The target is Immunity protein 22, from Bacilli.

Target sequence: MADKNDVSLWLGNFSDKEALDKYVEVSYTEEGDSIPSQFEKDYKLGYYDRDLIERDWIPVKNKNIRELLEGFSYDEQLIPQFKNQETIYNSILLVYNYSYNKEEDKRISIVNQNYQINFVGVASYLDE

Starting nanobody, numbered sequentially along the chain: EVQLQASGGGLVQAGGSLRLSCAASGSSYYIRWSAWYRQSPGKERELVAKSRATYAEYADSVKGRFTISNDAAKNTVDLQMNSLKPEDTAVYYCNAGFGESVLSGSDSMDVWGQGTQVTVSS

Predicted structure:
Amino acid sequence: MADKNDVSLWLGNFSDKEALDKYVEVSYTEEGDSIPSQFEKDYKLGYYDRDLIERDWIPVKNKNIRELLEGFSYDEQLIPQFKNQETIYNSILLVYNYSYNKEEDKRISIVNQNYQINFVGVASYLDE
Amino acid sequence: EVQLQASGGGLVQAGGSLRLSCAASGSSYYIRWSAWYRQSPGKERELVAKSRATYAEYADSVKGRFTISNDAAKNTVDLQMNSLKPEDTAVYYCNAGFGESVLSGSDSMDVWGQGTQVTVSS
Repeated sequence: MADKNDVSLWLGNFSDKEALDKYVEVSYTEEGDSIPSQFEKDYKLGYYDRDLIERDWIPVKNKNIRELLEGFSYDEQLIPQFKNQETIYNSILLVYNYSYNKEEDKRISIVNQNYQINFVGVASYLDE
Repeated sequence: EVQLQASGGGLVQAGGSLRLSCAASGSSYYIRWSAWYRQSPGKERELVAKSRATYAEYADSVKGRFTISNDAAKNTVDLQMNSLKPEDTAVYYCNAGFGESVLSGSDSMDVWGQGTQVTVSS
């Protein structure tokens, strides 16, 4: 069996697409060291592949998990592993090949004046 | 009401290229995700490509040869098909999920376009 591939899901509310883009943006010092994104700081993320983030911002908030996740990689495998939400969201953030459940200092909900984001859970998919 | 119209099919020699286009009509909706399927006679319809935002997934048989893309200005979903092979011969169907662009409380909707024939001769 191929290695199990985990996908960690966050849902949130951001003012616009640019705000979500900036939330996950990594910058670099003059010496070339990476400066963690606000996402990485908020959740104290361990190692993950930054090229394996998939995200979207939608103009009308939704709580239906199928509508939130349709069209992302492996969506038909991922959708049944999550439930419809109690809150409506405009921002979807998936991190492929990463399990946030394994982090020691887990955080679930972060809410401030600028945005809201919640860790929803981890699903898995089969490459074949 | 939203409709999808596919175009760009035709006859092409092996190794050639075609660009399929699928145009959406309607003003209160945006394309939330899009897909292209194909069906050869006697076979089941299969997914060729799927896209959401800037991310795309392709069938193994077309990876590296086909590219799905959106044109927000024309409200279209395109499939660029390069290095075509006879086995790519099929009727191609576009499919998209639409979401609301303004708050109205309406449900989203999934729509299929009419098929367009692609024939690749050797």

Every structure and every effect on binding described here is a computed prediction, not a measurement.

The first mutant is S51D+R52K, in the binder's CDR2. Ser51 only grazes target Gly71, while Arg52 forms a salt bridge with target Asp56, lies against Gly71 and Phe72, and hydrogen-bonds to the backbone of Glu67, Leu68 and Glu70. The pair is expected to hurt badly, and the starting design remains the baseline. No reliable binding pose emerges. Lysine keeps the charge but probably cannot reproduce the hydrogen bonds of arginine's flat guanidinium group, though Asp51 may share the blame.

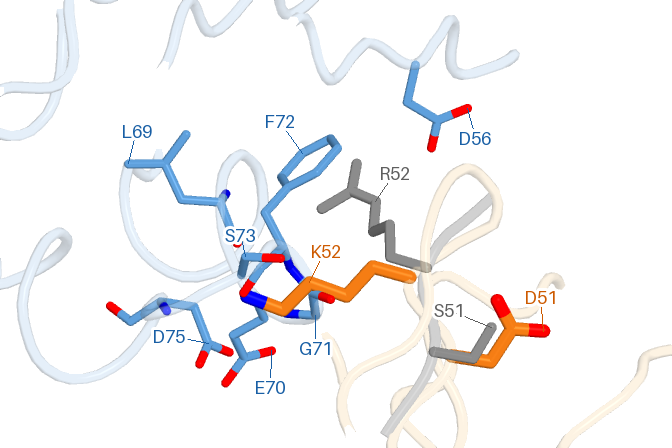
S51D+R52K overlaid on the baseline pose near target Asp56, Glu70, Gly71 and Phe72, with old side chains gray, new ones orange and target residues blue. Each close-up shows one of several predicted models, with close polar atoms joined by dashes; the discussion ignores those that don't recur across predictions.

S51Q+S101M replaces two serines with faint contacts: Ser51 beside target Gly71, and Ser101, in CDR3, beside target Pro59 and Val60. Predicted binding is about the same, so the baseline stands. Gln51 stays marginal, while Met101 rests on target Pro59. Binder Tyr30 also reaches target Val60, but binder Glu57 loses its hydrogen bond to the backbone of target Tyr74, so gains and losses may cancel.

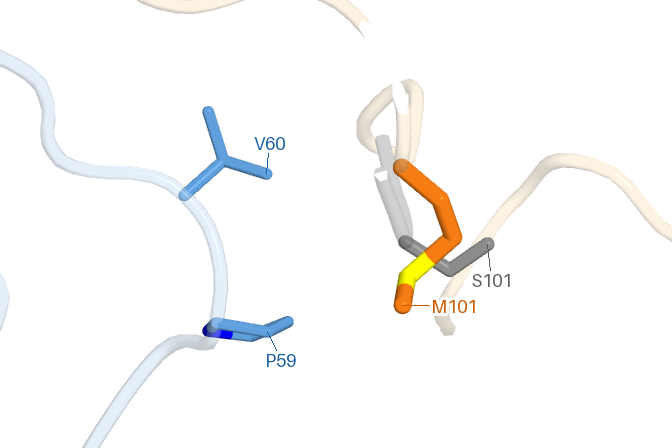
S101M beside target Pro59 and Val60.

In S51L+V102L, leucines replace Ser51, near target Gly71, and Val102, which brushes target Val60. This is expected neither to help nor to hurt, and is set aside. Both leucines remain at the fringe of the interface, suggesting that the extra hydrophobic surface finds little to cover.

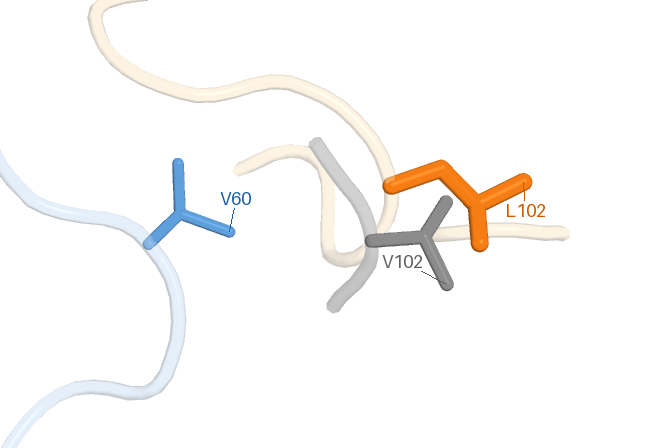
V102L next to target Val60.

S104E+G105N changes two CDR3 residues that have no lasting contact with the target. The mutant is a better predicted binder and becomes the baseline. Glu104 now leans on target Val60. Asn105 pairs backbone to backbone with target Lys61, hydrogen-bonds to the backbone of Lys63, and sits against Lys63 and Ile88. The backbone of binder Ser106 also bonds to target Asn62, and binder Arg32 moves its salt bridge from target Glu70 to Glu67. The likely benefit is that a loose stretch of CDR3 becomes anchored along a target loop, although neither mutation can be credited alone.

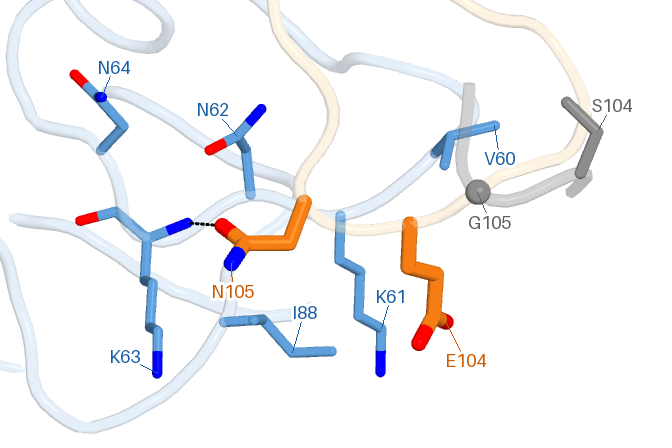
S104E+G105N along target Val60 to Asn64 and Ile88, with the old binder overlaid on the new pose.

Y30V+W33S alters CDR1, where Tyr30 lies against target Pro59 and Trp33 covers target Glu70 and Gly71. The result is a far poorer predicted binder, which is discarded. Val30 makes no lasting contact, and Ser33 touches and hydrogen-bonds to target Glu70 but leaves Gly71. Binder Arg32 also loses its salt bridge to target Glu67. One hydrogen bond is probably poor compensation for the surface of two aromatic side chains.

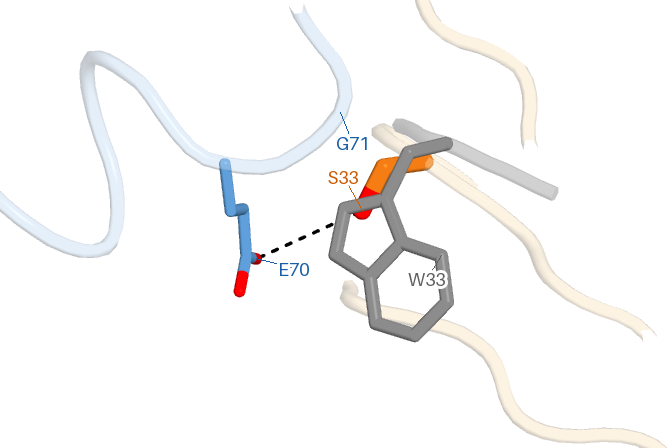
W33S with target Glu70 and Gly71.

Next comes L103Q+N105H. Leu103 only skims target Val60, whereas Asn105 engages target Lys61, Lys63 and Ile88. These mutations are expected to hurt and are not kept. Gln103 is as peripheral as leucine, but His105 retains just a faint contact with target Lys61, and binder Ser106 loses its bond to target Asn62. The bulkier ring plausibly keeps the two loops from lying close together.

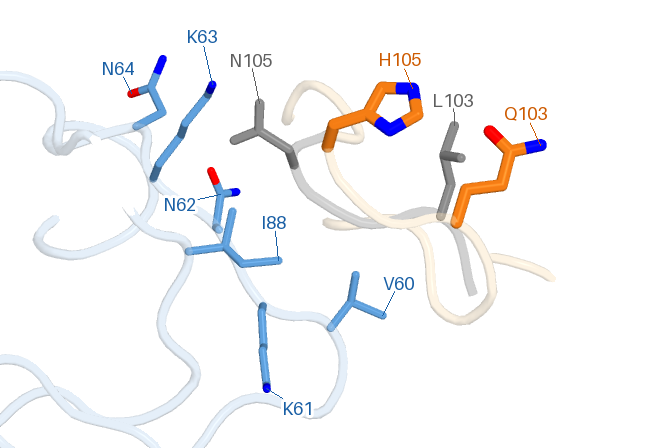
L103Q+N105H near target Val60 to Asn64 and Ile88.

A53G+L103I changes Ala53, which rests on target Asp56, and Leu103, at the edge of target Val60. The pair is expected to help, and it joins S104E+G105N in the baseline. Gly53 only grazes target Arg55 and Asp56, and Ile103 remains marginal. The gains appear elsewhere: binder Tyr30 spreads onto target Ile58 and Val60, and binder Arg52 picks up a bond to the backbone of target Glu67, while binder Arg32, Trp33 and Lys50 give up some contact. Removing a methyl group may let CDR2 settle differently against the target strand, but the two mutations are not tested separately.

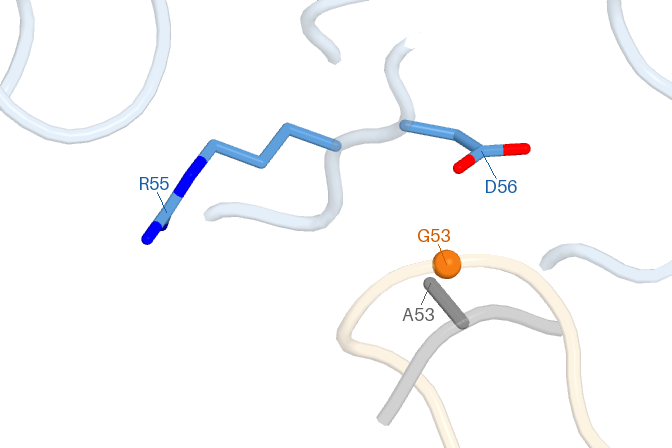
A53G facing target Arg55 and Asp56.

In Y30H+N105D, the outgoing Tyr30 spans target Ile58, Pro59 and Val60, and Asn105 bonds to the backbone of target Lys61 and Lys63. This mutant is a poorer predicted binder, so the baseline holds. His30 keeps target Pro59 and Val60 but loses Ile58, while Asp105 preserves the asparagine's contacts. That points toward the smaller, more polar ring covering the hydrophobic patch less well, though a cost from the new charge at 105 is possible.

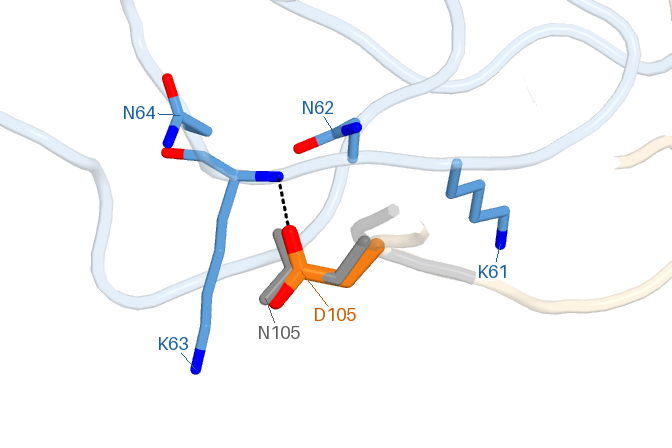
N105D alongside target Lys61 to Asn64.

E104V+D107E changes Glu104, which lies on target Val60 and Ile88, and Asp107, which sits near the like charge of target Glu67. No real change in binding is predicted, and neither mutation is retained. Val104 keeps the contact with target Val60, and Glu107 hardly meets Glu67. A negative charge at binder position 104 therefore seems dispensable.

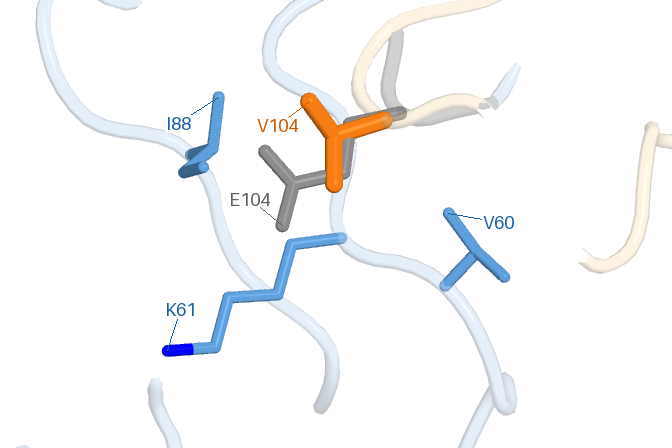
E104V with target Val60, Lys61 and Ile88.

Y30F+R52Q removes the hydroxyl from Tyr30, over target Ile58 to Val60, and replaces Arg52, the partner of target Asp56 and the backbone of Glu67, Leu68 and Glu70. It is expected to hurt severely and is dropped. The mutant has no dependable pose from which to read contacts. Glutamine lacks arginine's charge and reach, and the resemblance to S51D+R52K makes position 52 the main suspect, without clearing Phe30.

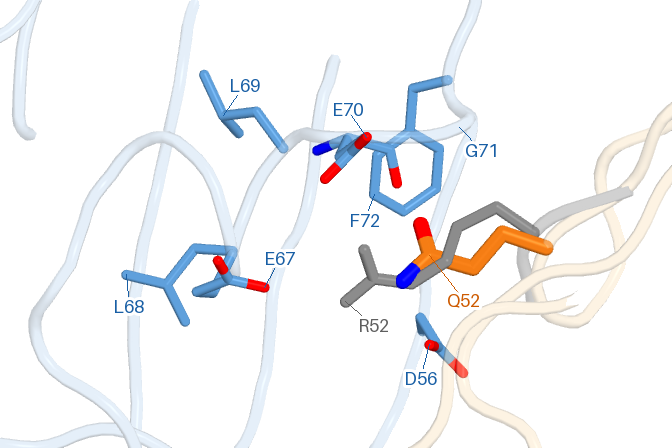
R52Q overlaid on the baseline pose, with target Asp56 and Glu67 to Phe72.

Y30H+S108N changes the same tyrosine on target Ile58 to Val60, along with Ser108, which hydrogen-bonds to target Glu67 through both backbone and side chain. A far poorer predicted binder results, and the baseline stays. His30 holds only target Pro59, and Asn108 loses steady contact. Binder Glu104 leaves target Val60 and Ile88, and binder Asn105 loses its backbone pairing with target Lys61. Since the other Y30H mutant suffers less, the larger residue at 108 may be prying CDR3 away.

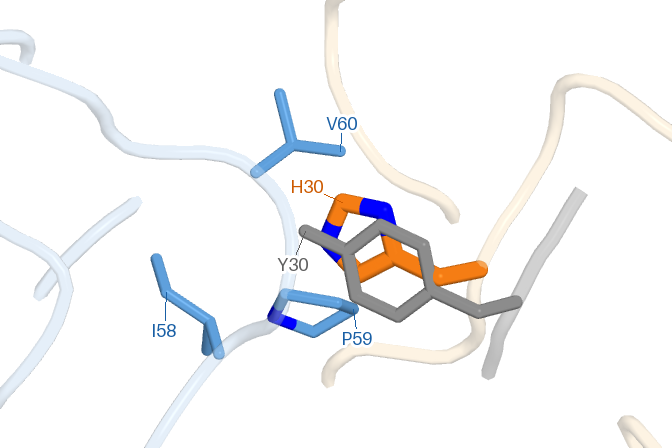
Y30H over target Ile58, Pro59 and Val60.

S51F+I103T replaces Ser51 and Ile103, which lightly brush target Gly71 and Val60 respectively. The mutant is neither a better nor a poorer predicted binder, and is not adopted. Phe51 finds no steady partner, and Thr103 stays on the margin. Both positions apparently accept quite different side chains because they add little to the interface.

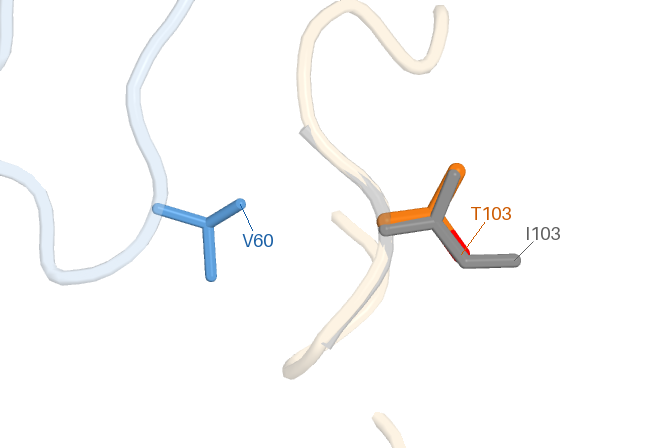
I103T near target Val60.

S28D+D110N adds a negative charge in CDR1 and removes one in CDR3, at residues with no regular target contact in the baseline. It is expected to make little difference, and the baseline is unchanged. Neither new residue engages the target, which probably explains the indifference.

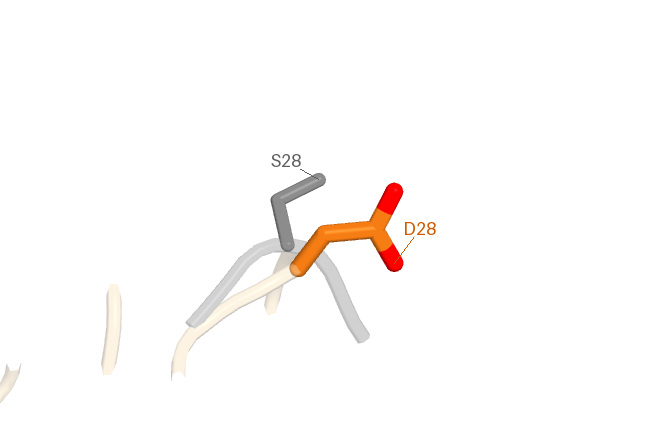
S28D, with no target residue close enough to be drawn.

G53I+S101L puts branched hydrophobic side chains in place of Gly53, just touching target Arg55 and Asp56, and Ser101, just touching target Val60. The combination is expected to hurt greatly and is rejected. No credible pose is found. Because methionine is tolerated at 101, the likelier cause is Ile53, which may be too bulky for the space between CDR2 and the target strand.

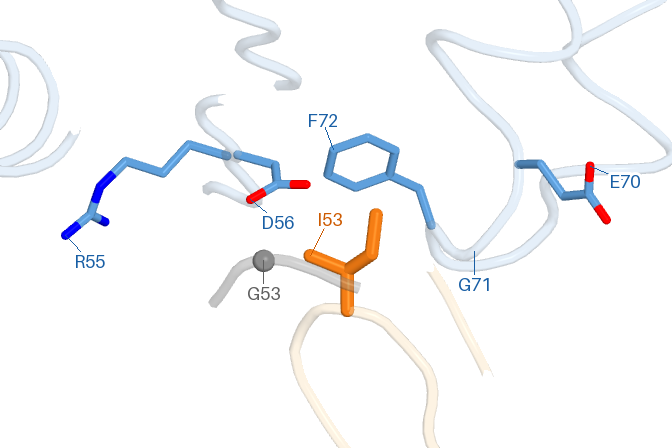
G53I with target Arg55, Asp56 and Glu70 to Phe72.

R32W+G53S replaces Arg32, which forms a salt bridge with target Glu67, and Gly53, beside target Arg55 and Asp56. This is a much poorer predicted binder and is not carried forward. Trp32 lies against target Ile58 and Glu67 but cannot pair charges. Ser53 and binder Tyr55 gain hydrogen bonds to target Arg55, yet binder Thr54 loses its backbone pairing with that residue, and binder Arg52 loses its bond to the backbone of target Glu67. The lost salt bridge, a displaced CDR2 or both may outweigh the new contacts.

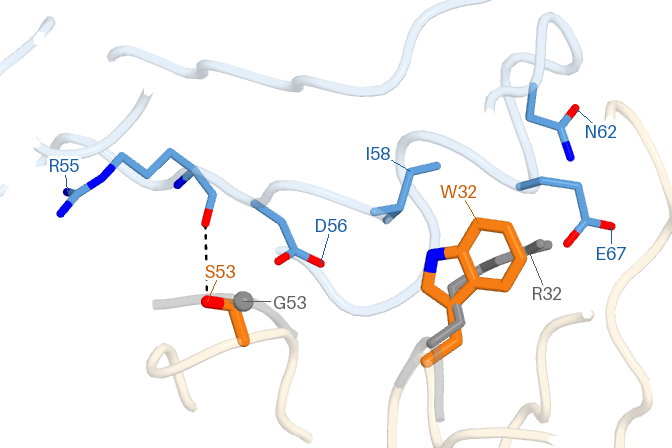
R32W+G53S among target Arg55, Asp56, Ile58, Asn62 and Glu67.

In S101L+E104D, the outgoing Ser101 skims target Val60, and Glu104 rests on target Val60 and Ile88. Predicted binding stays level, so the baseline is retained. Leu101 covers target Pro59 and Val60. Asp104 bonds to the backbone of target Lys61 and Lys63, touches Ile88 and forms a salt bridge with Lys63. These richer contacts do not explain the flat outcome. Tolerance of Leu101 here does strengthen the case against Ile53 in G53I+S101L.

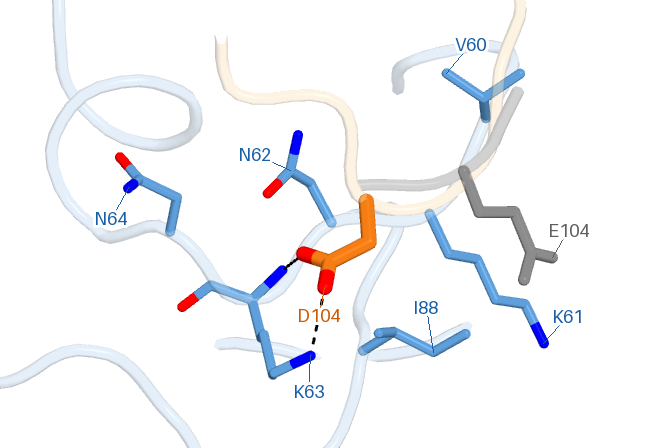
E104D beside target Val60 to Asn64 and Ile88.

S106M+S108G changes Ser106, whose backbone bonds to target Asn62, and Ser108, whose backbone and hydroxyl bond to target Glu67. The expected effect is neutral, and the mutations are left out. Both backbone bonds survive. The hydroxyl bond disappears and binder Tyr30 leaves target Val60, while binder Arg32 and Trp33 gain contacts that may compensate. This stretch of CDR3 seems to work mainly through its backbone, which would explain why position 108 accepts glycine more readily than the larger asparagine.

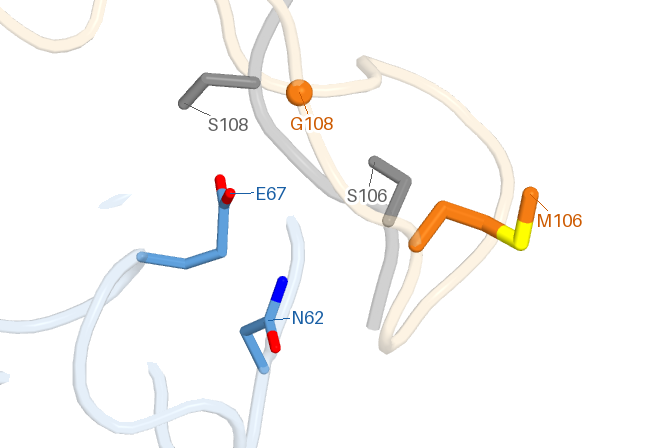
S106M+S108G with target Asn62 and Glu67.

Y30R+S51A exchanges Tyr30, lying across target Ile58, Pro59 and Val60, and Ser51, in slight contact with target Gly71. The mutant is a far poorer predicted binder, leaving the baseline in place. It has no trustworthy pose. As position 51 tolerates several other residues, the more probable cause is a flexible, charged arginine replacing an aromatic ring on a hydrophobic patch.

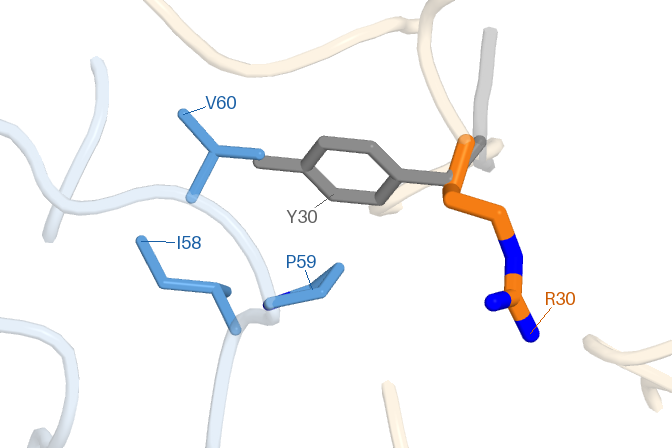
Y30R overlaid on the baseline pose, with target Ile58, Pro59 and Val60.

The best design overall carries A53G+L103I+S104E+G105N. It is a far better predicted binder than the starting nanobody, and its interface is modelled with confidence.

Final sequence: EVQLQASGGGLVQAGGSLRLSCAASGSSYYIRWSAWYRQSPGKERELVAKSRGTYAEYADSVKGRFTISNDAAKNTVDLQMNSLKPEDTAVYYCNAGFGESVIENSDSMDVWGQGTQVTVSS

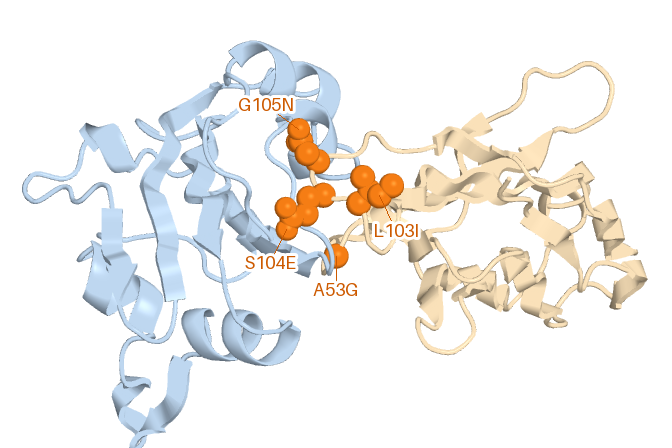
The whole final complex, with the target pale blue, the binder pale orange and side chains that differ from the start as orange spheres.

The predictions favor a binder built around Arg52, which pairs with target Asp56, lies against Gly71 and Phe72, and bonds to the backbone of Glu67, Leu68 and Glu70. Beside it they favor glycine at 53, with binder Thr54 pairing with the backbone of target Arg55 and binder Tyr55 resting on target Glu54, Phe72 and Ser73. In CDR1 they favor tyrosine at 30 over the target's hydrophobic Ile58 to Val60, arginine at 32 opposite target Glu67, and tryptophan at 33 against target Glu70. In CDR3 they favor a backbone that follows target Lys61 to Lys63, with asparagine at 105, a side chain at 104 that can pack nearby (glutamate, valine or aspartate), and a small residue at 108 next to target Glu67.

Because the mutations come in pairs, these preferences are inferences. Binder positions 28, 51, 101 to 103, 106, 107 and 110 appear fairly permissive, with no clear gain traceable to any of them. What the predictions disfavor is replacing the binder's Arg32 or Arg52, trading its CDR1 aromatics for smaller or charged residues, and adding bulk at 53, 105 or 108, where the binder's backbone seems to need a close approach to the target.